Replacements in a minibinder against a phage tail assembly chaperone

Target, a tail assembly chaperone from unclassified Caudoviricetes (possibly a single domain): MLKETITYTDFDGNPRTEDLYFHLSPAEMTQLQFSVPGGLKNSLEDAIKRQDGPAMMDFFVKIVKMSYGIKSADGRKFEKSEAIYNDFAQTNAYVEFFMRLVTEQDFAKKFTDRVLPDMNKYVKPDSANSSAAVASMSTT

Starting binder: MDYIEEIEEEFEEVLEEFEDSPELRELFEDLLKFLKKSKKGGPGSPAVVAIVNFILDFLKIIFKEEEKEEEERE

Here is the predicted structure of the unmutated complex.
């Protein structure tokens, strides 16, 4: 999860400081891959092959949109909806966040490192560990 | 610091991990070409870096999942 504190000037000229939260779960990543006709992988590969900057930008913006949400105070929930995103996207907090994301290399890398899910937990365990787990179950 | 060199280093590391994937190599070469073209093109370079980094991490996830499926067939 990315927590980013953003300071911005609102439309009345008043300074504001807000905490923004971004998270993309392994479940959401998996669903995203199947959400595009013909597969998201194939669509992305075609955009890369064609050097289609606009299509790659649209994909990036889609991920920013999908990852934005409201973290509950107790940390149990991360709320996402079209309404939640649209409320954020209409603010100068969004403008400040997006412009930092596309102008600051270190910030862009922080976003990808913190927001994209670590799928290693859902990659296979070692074959030895799997064999050991089966043997353990057999002996208990 | 030259972020292209940083991306090239991560690119080589990922290719070593997935060396038996000529598809991934071709994609990374195209991403690097896109990045270098945009750097010469002016103010869009940081935005292109953000996109390339994101796409790189996304591709790693996809190829990790494919590696898992291959192993399950054994």
């Amino acid at each position: 999860m990315l927590k980013e504190t953003i300071t911005y000037t609102d439309f009345d000229g008043n300074p504001r400081t807000e905490d923004l939260y971004f998270h993309l779960s392994p479940a959401e990543m998996t669903q995203l891959q199947f959400s595009v006709p013909g597969g998201l992988k194939n669509s992305l590969e075609d955009a890369i092959k064609r050097q289609d900057g606009p299509a790659m930008m649209d994909f990036f913006v889609k991920i920013v949109k999908m990852s934005y949400g409201i973290k509950s105070a107790d940390g149990r929930k991360f709320e996402k909806s079209e309404a939640i995103y649209n409320d954020f996207a209409q603010t100068n907090a969004y403008v400040e966040f997006f412009m930092r994301l596309v102008t600051e290399q270190d910030f862009a890398k922080k976003f990808t490192d913190r927001v994209l899910p670590d799928m290693n937990k859902y990659v296979k365990p070692d074959s030895a560990n799997s064999s050991a787990a089966v043997a353990s179950m057999s002996t208990t | 610091m030259d972020y292209i060199e940083e991306i090239e280093e991560e690119f080589e590391e990922v290719l070593e991990e997935f060396e038996d994937s000529p598809e991934l190599r071709e994609l990374f070469e195209d991403l690097l070409k896109f990045l270098k073209k945009s750097k010469k093109g002016g103010p869009g370079s940081p935005a292109v870096v953000a996109i390339v980094n994101f796409i790189l991490d996304f591709l790693k996830i996809i190829f990790k999942e494919e590696e898992k499926e291959e192993e399950e067939r054994e």

All complexes were modelled, and all binding outcomes were predicted from them rather than measured.

1. Next to the starting binder, the first template, the Y3D/D30L/E66D/E71Y mutant was predicted to bind about equally well. On binder helix 2, L30 kept the packing on target I48 and backbone hydrogen bond to Q51, and also reached K49. The shorter D66 preserved the salt bridge to target K41, while D3 only grazed target Q105. The template was kept.

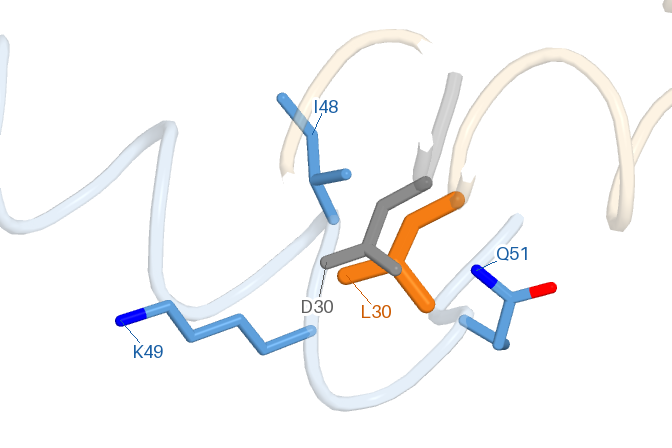
D30L near target I48, K49 and Q51, with the old side chain gray, the new one orange and target residues blue. Only one of the repeated predictions is pictured each time, with dashes for its possible hydrogen bonds; the text follows the consensus of the predictions, so the two can differ.

2. Mutant L27S/A47D/K64Q/K68Y showed a large loss in predicted affinity and had no reliable pose. In the template, L27 lay against target E45 and I48, and A47, early in helix 3, made a backbone-to-backbone hydrogen bond with target V102. A charge at so close an approach may have been costly, though no replacement was isolated.

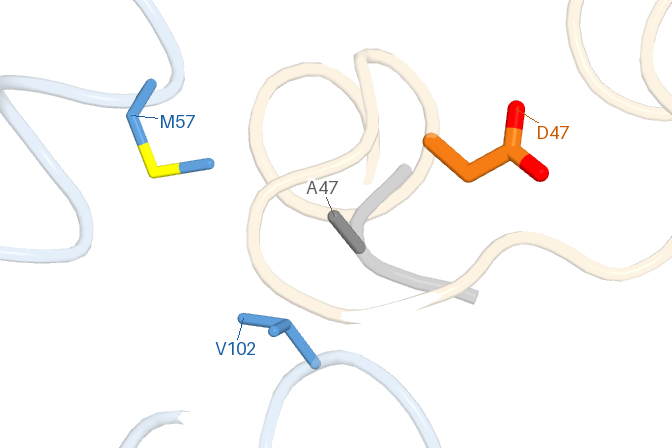
A47D, overlaid on the template's pose, near target M57 and V102.

3. K33S/F54V/D57K/K68Y left the binder about as potent as the template in the prediction, and was not adopted. V54 still packed on target F59, F60, I63 and T112 but no longer reached L116, so a smaller hydrophobe seemed tolerable here. K57 gave up the hydrogen bond to target T112, removed a like-charge pairing with D113 and touched L116. These effects may have cancelled.

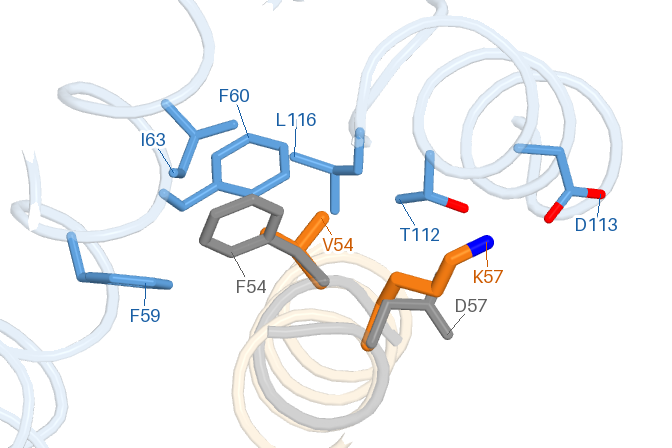
F54V and D57K near target F59, F60, I63, T112, D113 and L116.

4. Next to the template, the F34L/A50Y/D57T/F63H mutant was predicted to bind far worse. F34 had covered target Q51, G53 and M56, with a backbone hydrogen bond to Q51; L34 retained only M56. Y50 spread over target V102 through Q105 and A108, while binder P46 lost target T103. The tyrosine's added contacts evidently did not rescue the combination.

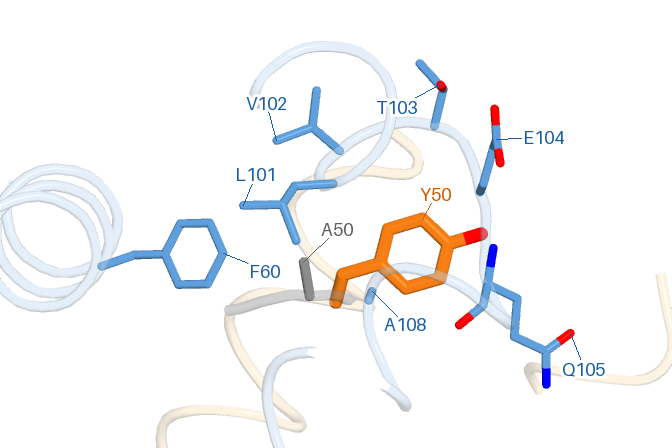
A50Y near target L101, V102, T103, E104, Q105 and A108.

5. Mutant L31Y/K64S/K68A/E71Q gave a large predicted affinity loss, with no dependable placement on the target. L31 had packed on target I48, where a bulky, more polar tyrosine may not have fitted. The other replacements lay toward the end of helix 3, where K68 had rested on target V123 and K64 had only brushed N120.

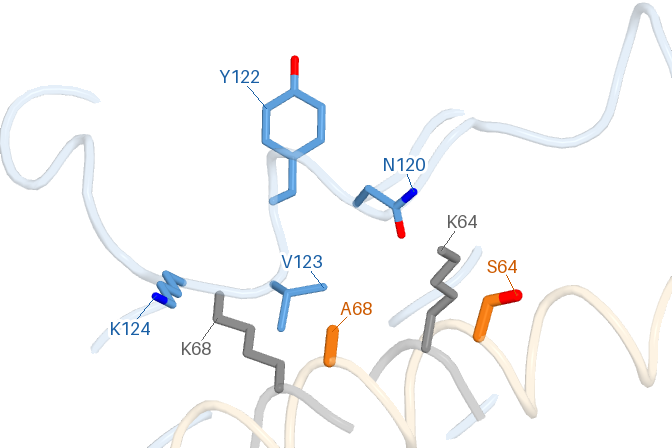
K68A and K64S near target N120, Y122, V123 and K124.

6. L27Q/D30F/F34E/V49P rendered the binder far less potent than the template in the prediction, and its pose was uncertain. The helix 2 replacements altered the face that had met target I48 and Q51, putting a charge where F34 had covered M56. V49 had packed on target Q105, and proline there could also have distorted helix 3.

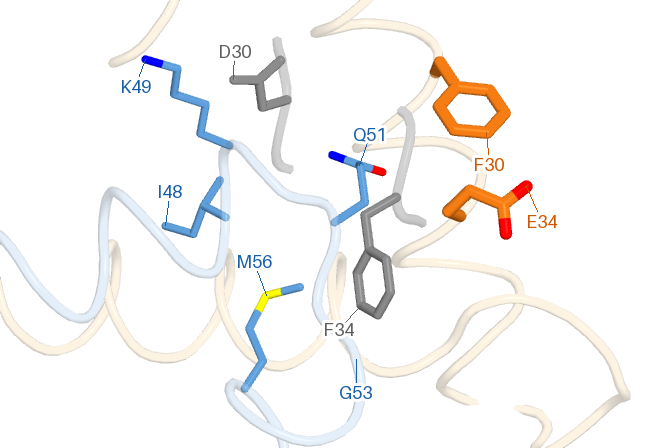
F34E and D30F, overlaid on the template's pose, near target I48, Q51, G53 and M56.

7. Next to the template, the E10R/E23K/F34W/A50K mutant was predicted to bind worse. W34 kept the packing on target Q51, G53 and M56 but lost the backbone hydrogen bond. R10 forfeited the salt bridge to target K109, and K23 switched its salt bridge from target K41 to E45. K50 reached target V102, E104 and Q105, while binder A47 lost its bond to V102, perhaps through crowding.

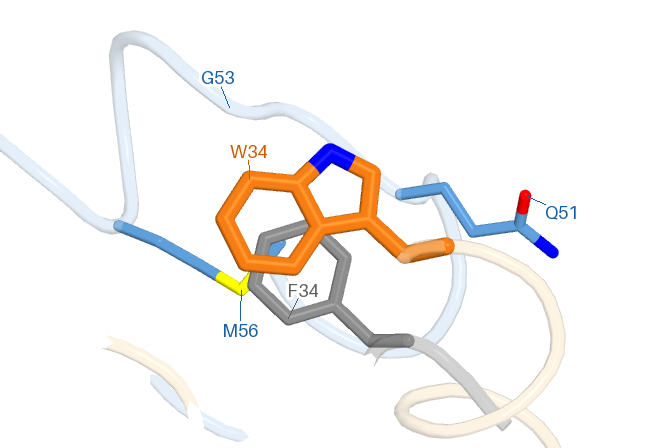
F34W near target Q51, G53 and M56.

8. Mutant D30W/F34V/E65I/E66W showed a large drop in predicted affinity, without a trustworthy pose. Valine probably could not span the patch that F34 had covered. On helix 3, the new hydrophobic side chains could reproduce neither the E65 hydrogen bond to target Q33 nor the E66 salt bridge to target K41.

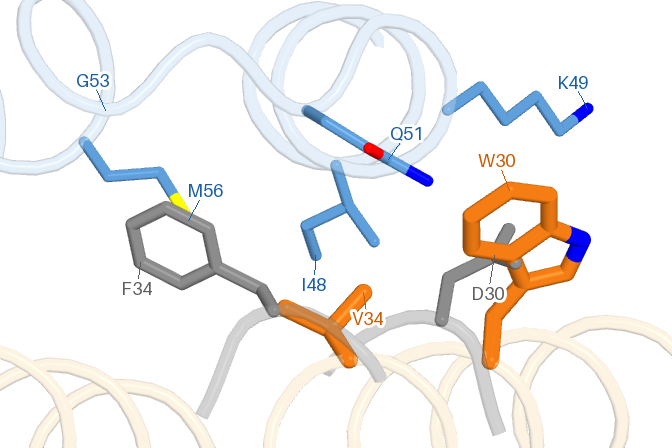
D30W and F34V near target I48, K49, Q51, G53 and M56.

9. F34S/P46L/I51M/F54V made the binder far less potent than the template by prediction, and left its placement unresolved. P46 had packed on target T103, and I51 on target M56 and M57. F54V had been tolerated in mutant 3, so suspicion fell more on the other replacements, especially the small, polar serine in place of F34.

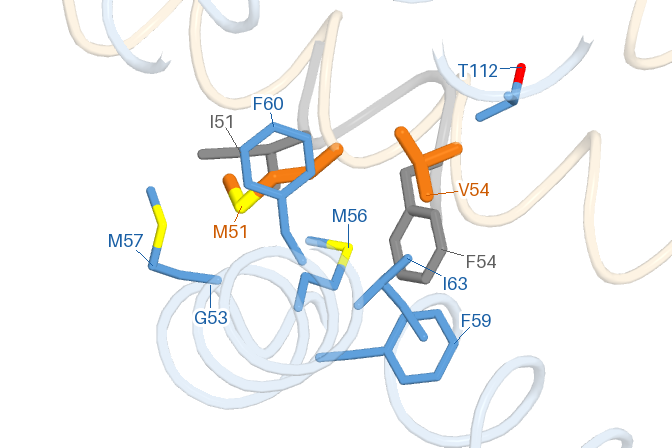
F54V and I51M near target M56, M57, F59, F60 and I63.

10. Next to the template, the Y3E/I51L/K68I/E71D mutant was predicted to bind about equally well. L51 kept target M56 and M57 and added F60, consistent with an aliphatic side chain suiting this hydrophobic surface. I68 extended from target V123 to M119 and Y122, D71 hydrogen-bonded to target S127, and E3 largely left target Q105. The added contacts brought no net gain, and the template stayed.

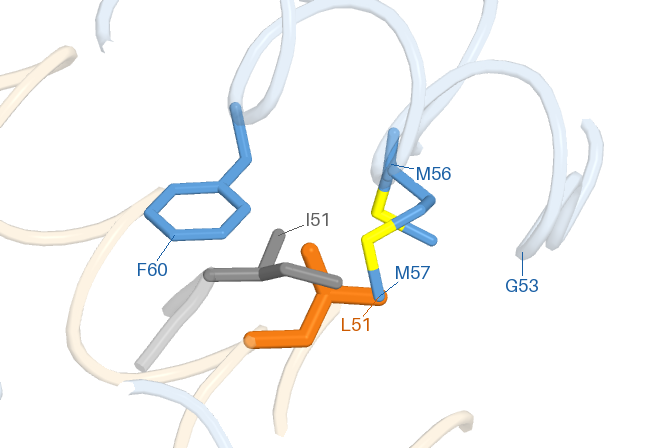
I51L near target G53, M56, M57 and F60.

11. Mutant E10R/L31V/F34L/E66S had a large predicted affinity loss and no credible pose. V31 and L34 shrank the side chains that had packed on target I48 and M56, respectively. R10 and S66 also removed the acidic partners of target K109 and K41. Either the reduced packing or the missing charge pairs could have been responsible.

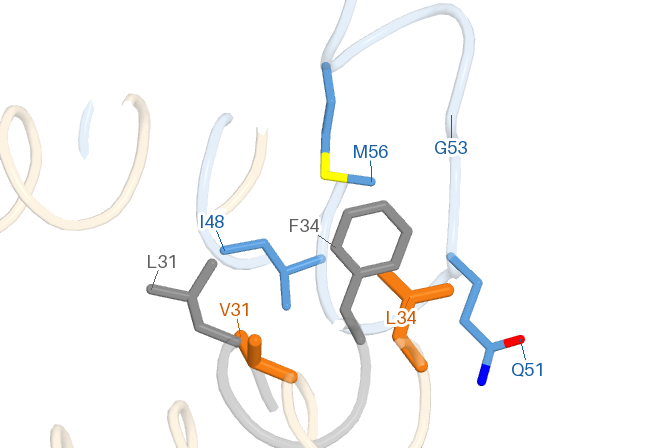
F34L and L31V near target I48, Q51, G53 and M56.

12. A47E/N53D/I55P/K64L rendered the binder far less potent than the template in the model, which could not place it with confidence. I55 had packed on target L44, I48 and M56. Proline, lacking a backbone NH, may have kinked helix 3 at this central position. E47 again put an acid beside target V102.

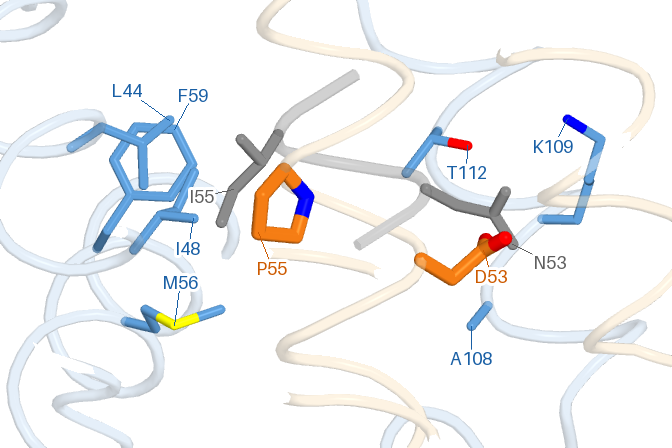
I55P and N53D near target L44, I48, M56, F59, K109 and T112.

13. Next to the template, the Y3H/L31P/D57S/E71A mutant was predicted to bind far worse, with an unreliable pose. D57 had hydrogen-bonded to target T112, but positions 3, 57 and 71 had all tolerated other replacements. L31P was the likelier cause, since it could both disrupt helix 2 and weaken packing on target I48.

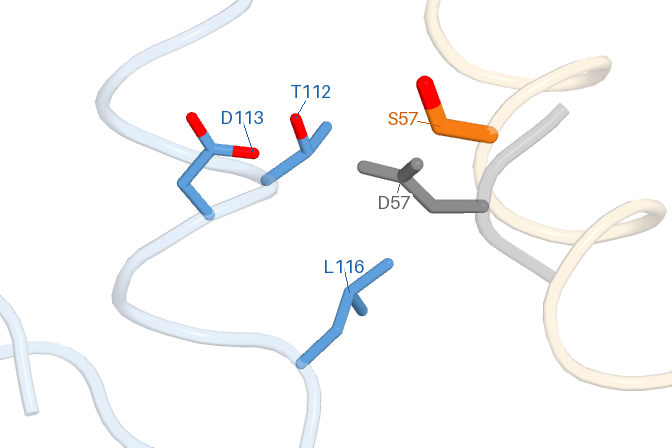
D57S near target T112, D113 and L116.

14. Mutant L27T/I61R/E69A/E72D gave a gain in predicted affinity and became the template. I61 had packed on target M29 and L116. R61 kept L116, formed a salt bridge with target D113 and hydrogen-bonded to the T112 and L116 backbone. Arginine's long stem and charged tip plausibly suited this mixed surface, though the replacement was not tested alone. T27 retained target E45 and I48, while A69 and D72 made only glancing contact.

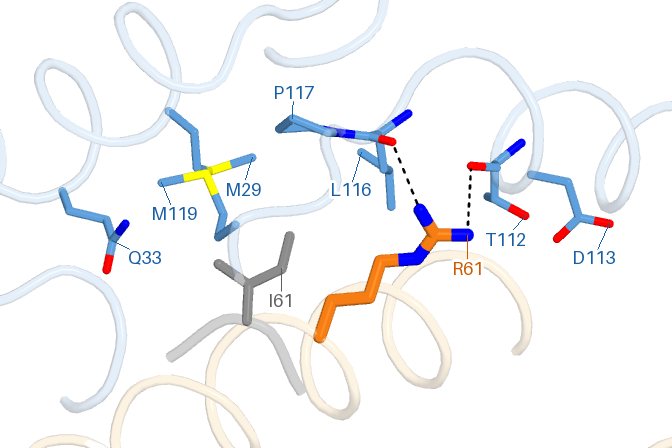
I61R near target M29, T112, D113, L116 and P117.

15. E6F/F34V/I51F/F54E left the binder far less potent than the new template in the prediction, with no well-defined pose. E54 put a carboxylate where phenylalanine had lain among target F59, F60 and I63, and burying that charge was probably costly. V34 and F51 also changed the bulk on either side of target M56.

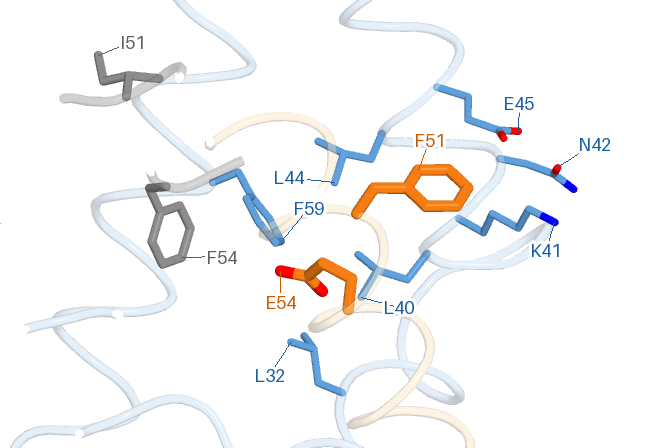
I51F and F54E, overlaid on the template's pose, with target L40, K41, L44, E45 and F59.

16. Next to the template, the E23R/P46Q/I51V/D57K mutant was predicted to bind better, and it was carried forward. V51 added target F60 to M56 and M57, while K57 packed on target T112 without the former hydrogen bond. R23 and Q46 only skimmed the target. Binder I55 gained target F59, and R61 reached target M29 and the P117 backbone, but binder E10 lost its salt bridge to target K109. Closer central packing may have helped, though no single replacement could be credited.

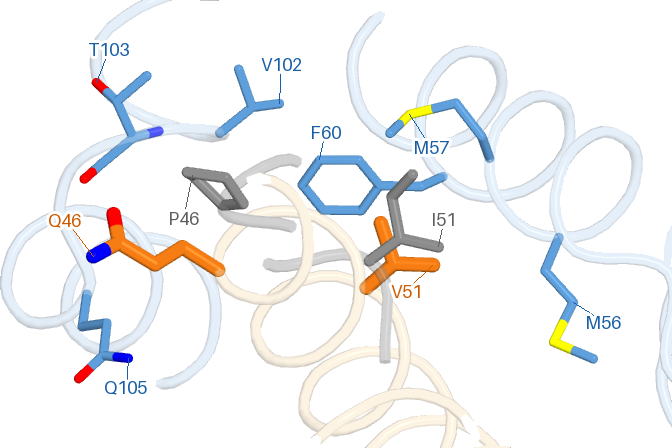
I51V and P46Q near target M56, M57, F60, V102, T103 and Q105.

The best design was mutant 16, which carried E23R, L27T, P46Q, I51V, D57K, I61R, E69A and E72D. It was predicted to bind far better than the starting binder, with a confidently modelled interface.

Final binder: MDYIEEIEEEFEEVLEEFEDSPRLRETFEDLLKFLKKSKKGGPGSQAVVAVVNFILKFLKRIFKEEEKAEEDRE

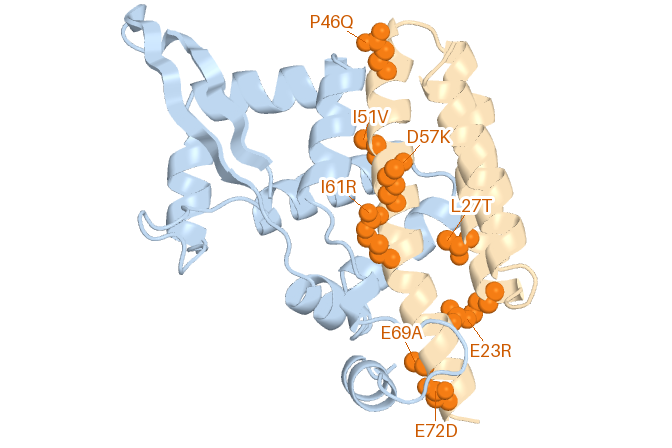
The final complex, with the target pale blue, the binder pale orange and side chains that differ from the start as orange spheres.

The predictions favored a hydrophobic face on binder helix 3: a modest aliphatic residue at 51, with F54, I55 and F58, covering target L44, M56, M57, F59, F60 and I63. On helix 2 they favored L31 against target I48 and F34 against Q51, G53 and M56. Every mutant that replaced either residue fared worse, although always with other replacements present.

Around this core, the favored design kept a small A47 against target V102 and an acid at 66 for target K41. Its R61 finally packed on target M29 and L116 and bonded to the P117 backbone. Added contacts from the binder's C-terminal end brought no evident predicted benefit. The combinations disfavored by the predictions included prolines within helices 2 and 3, acids at 34, 47 or 54, and large side chains at 50.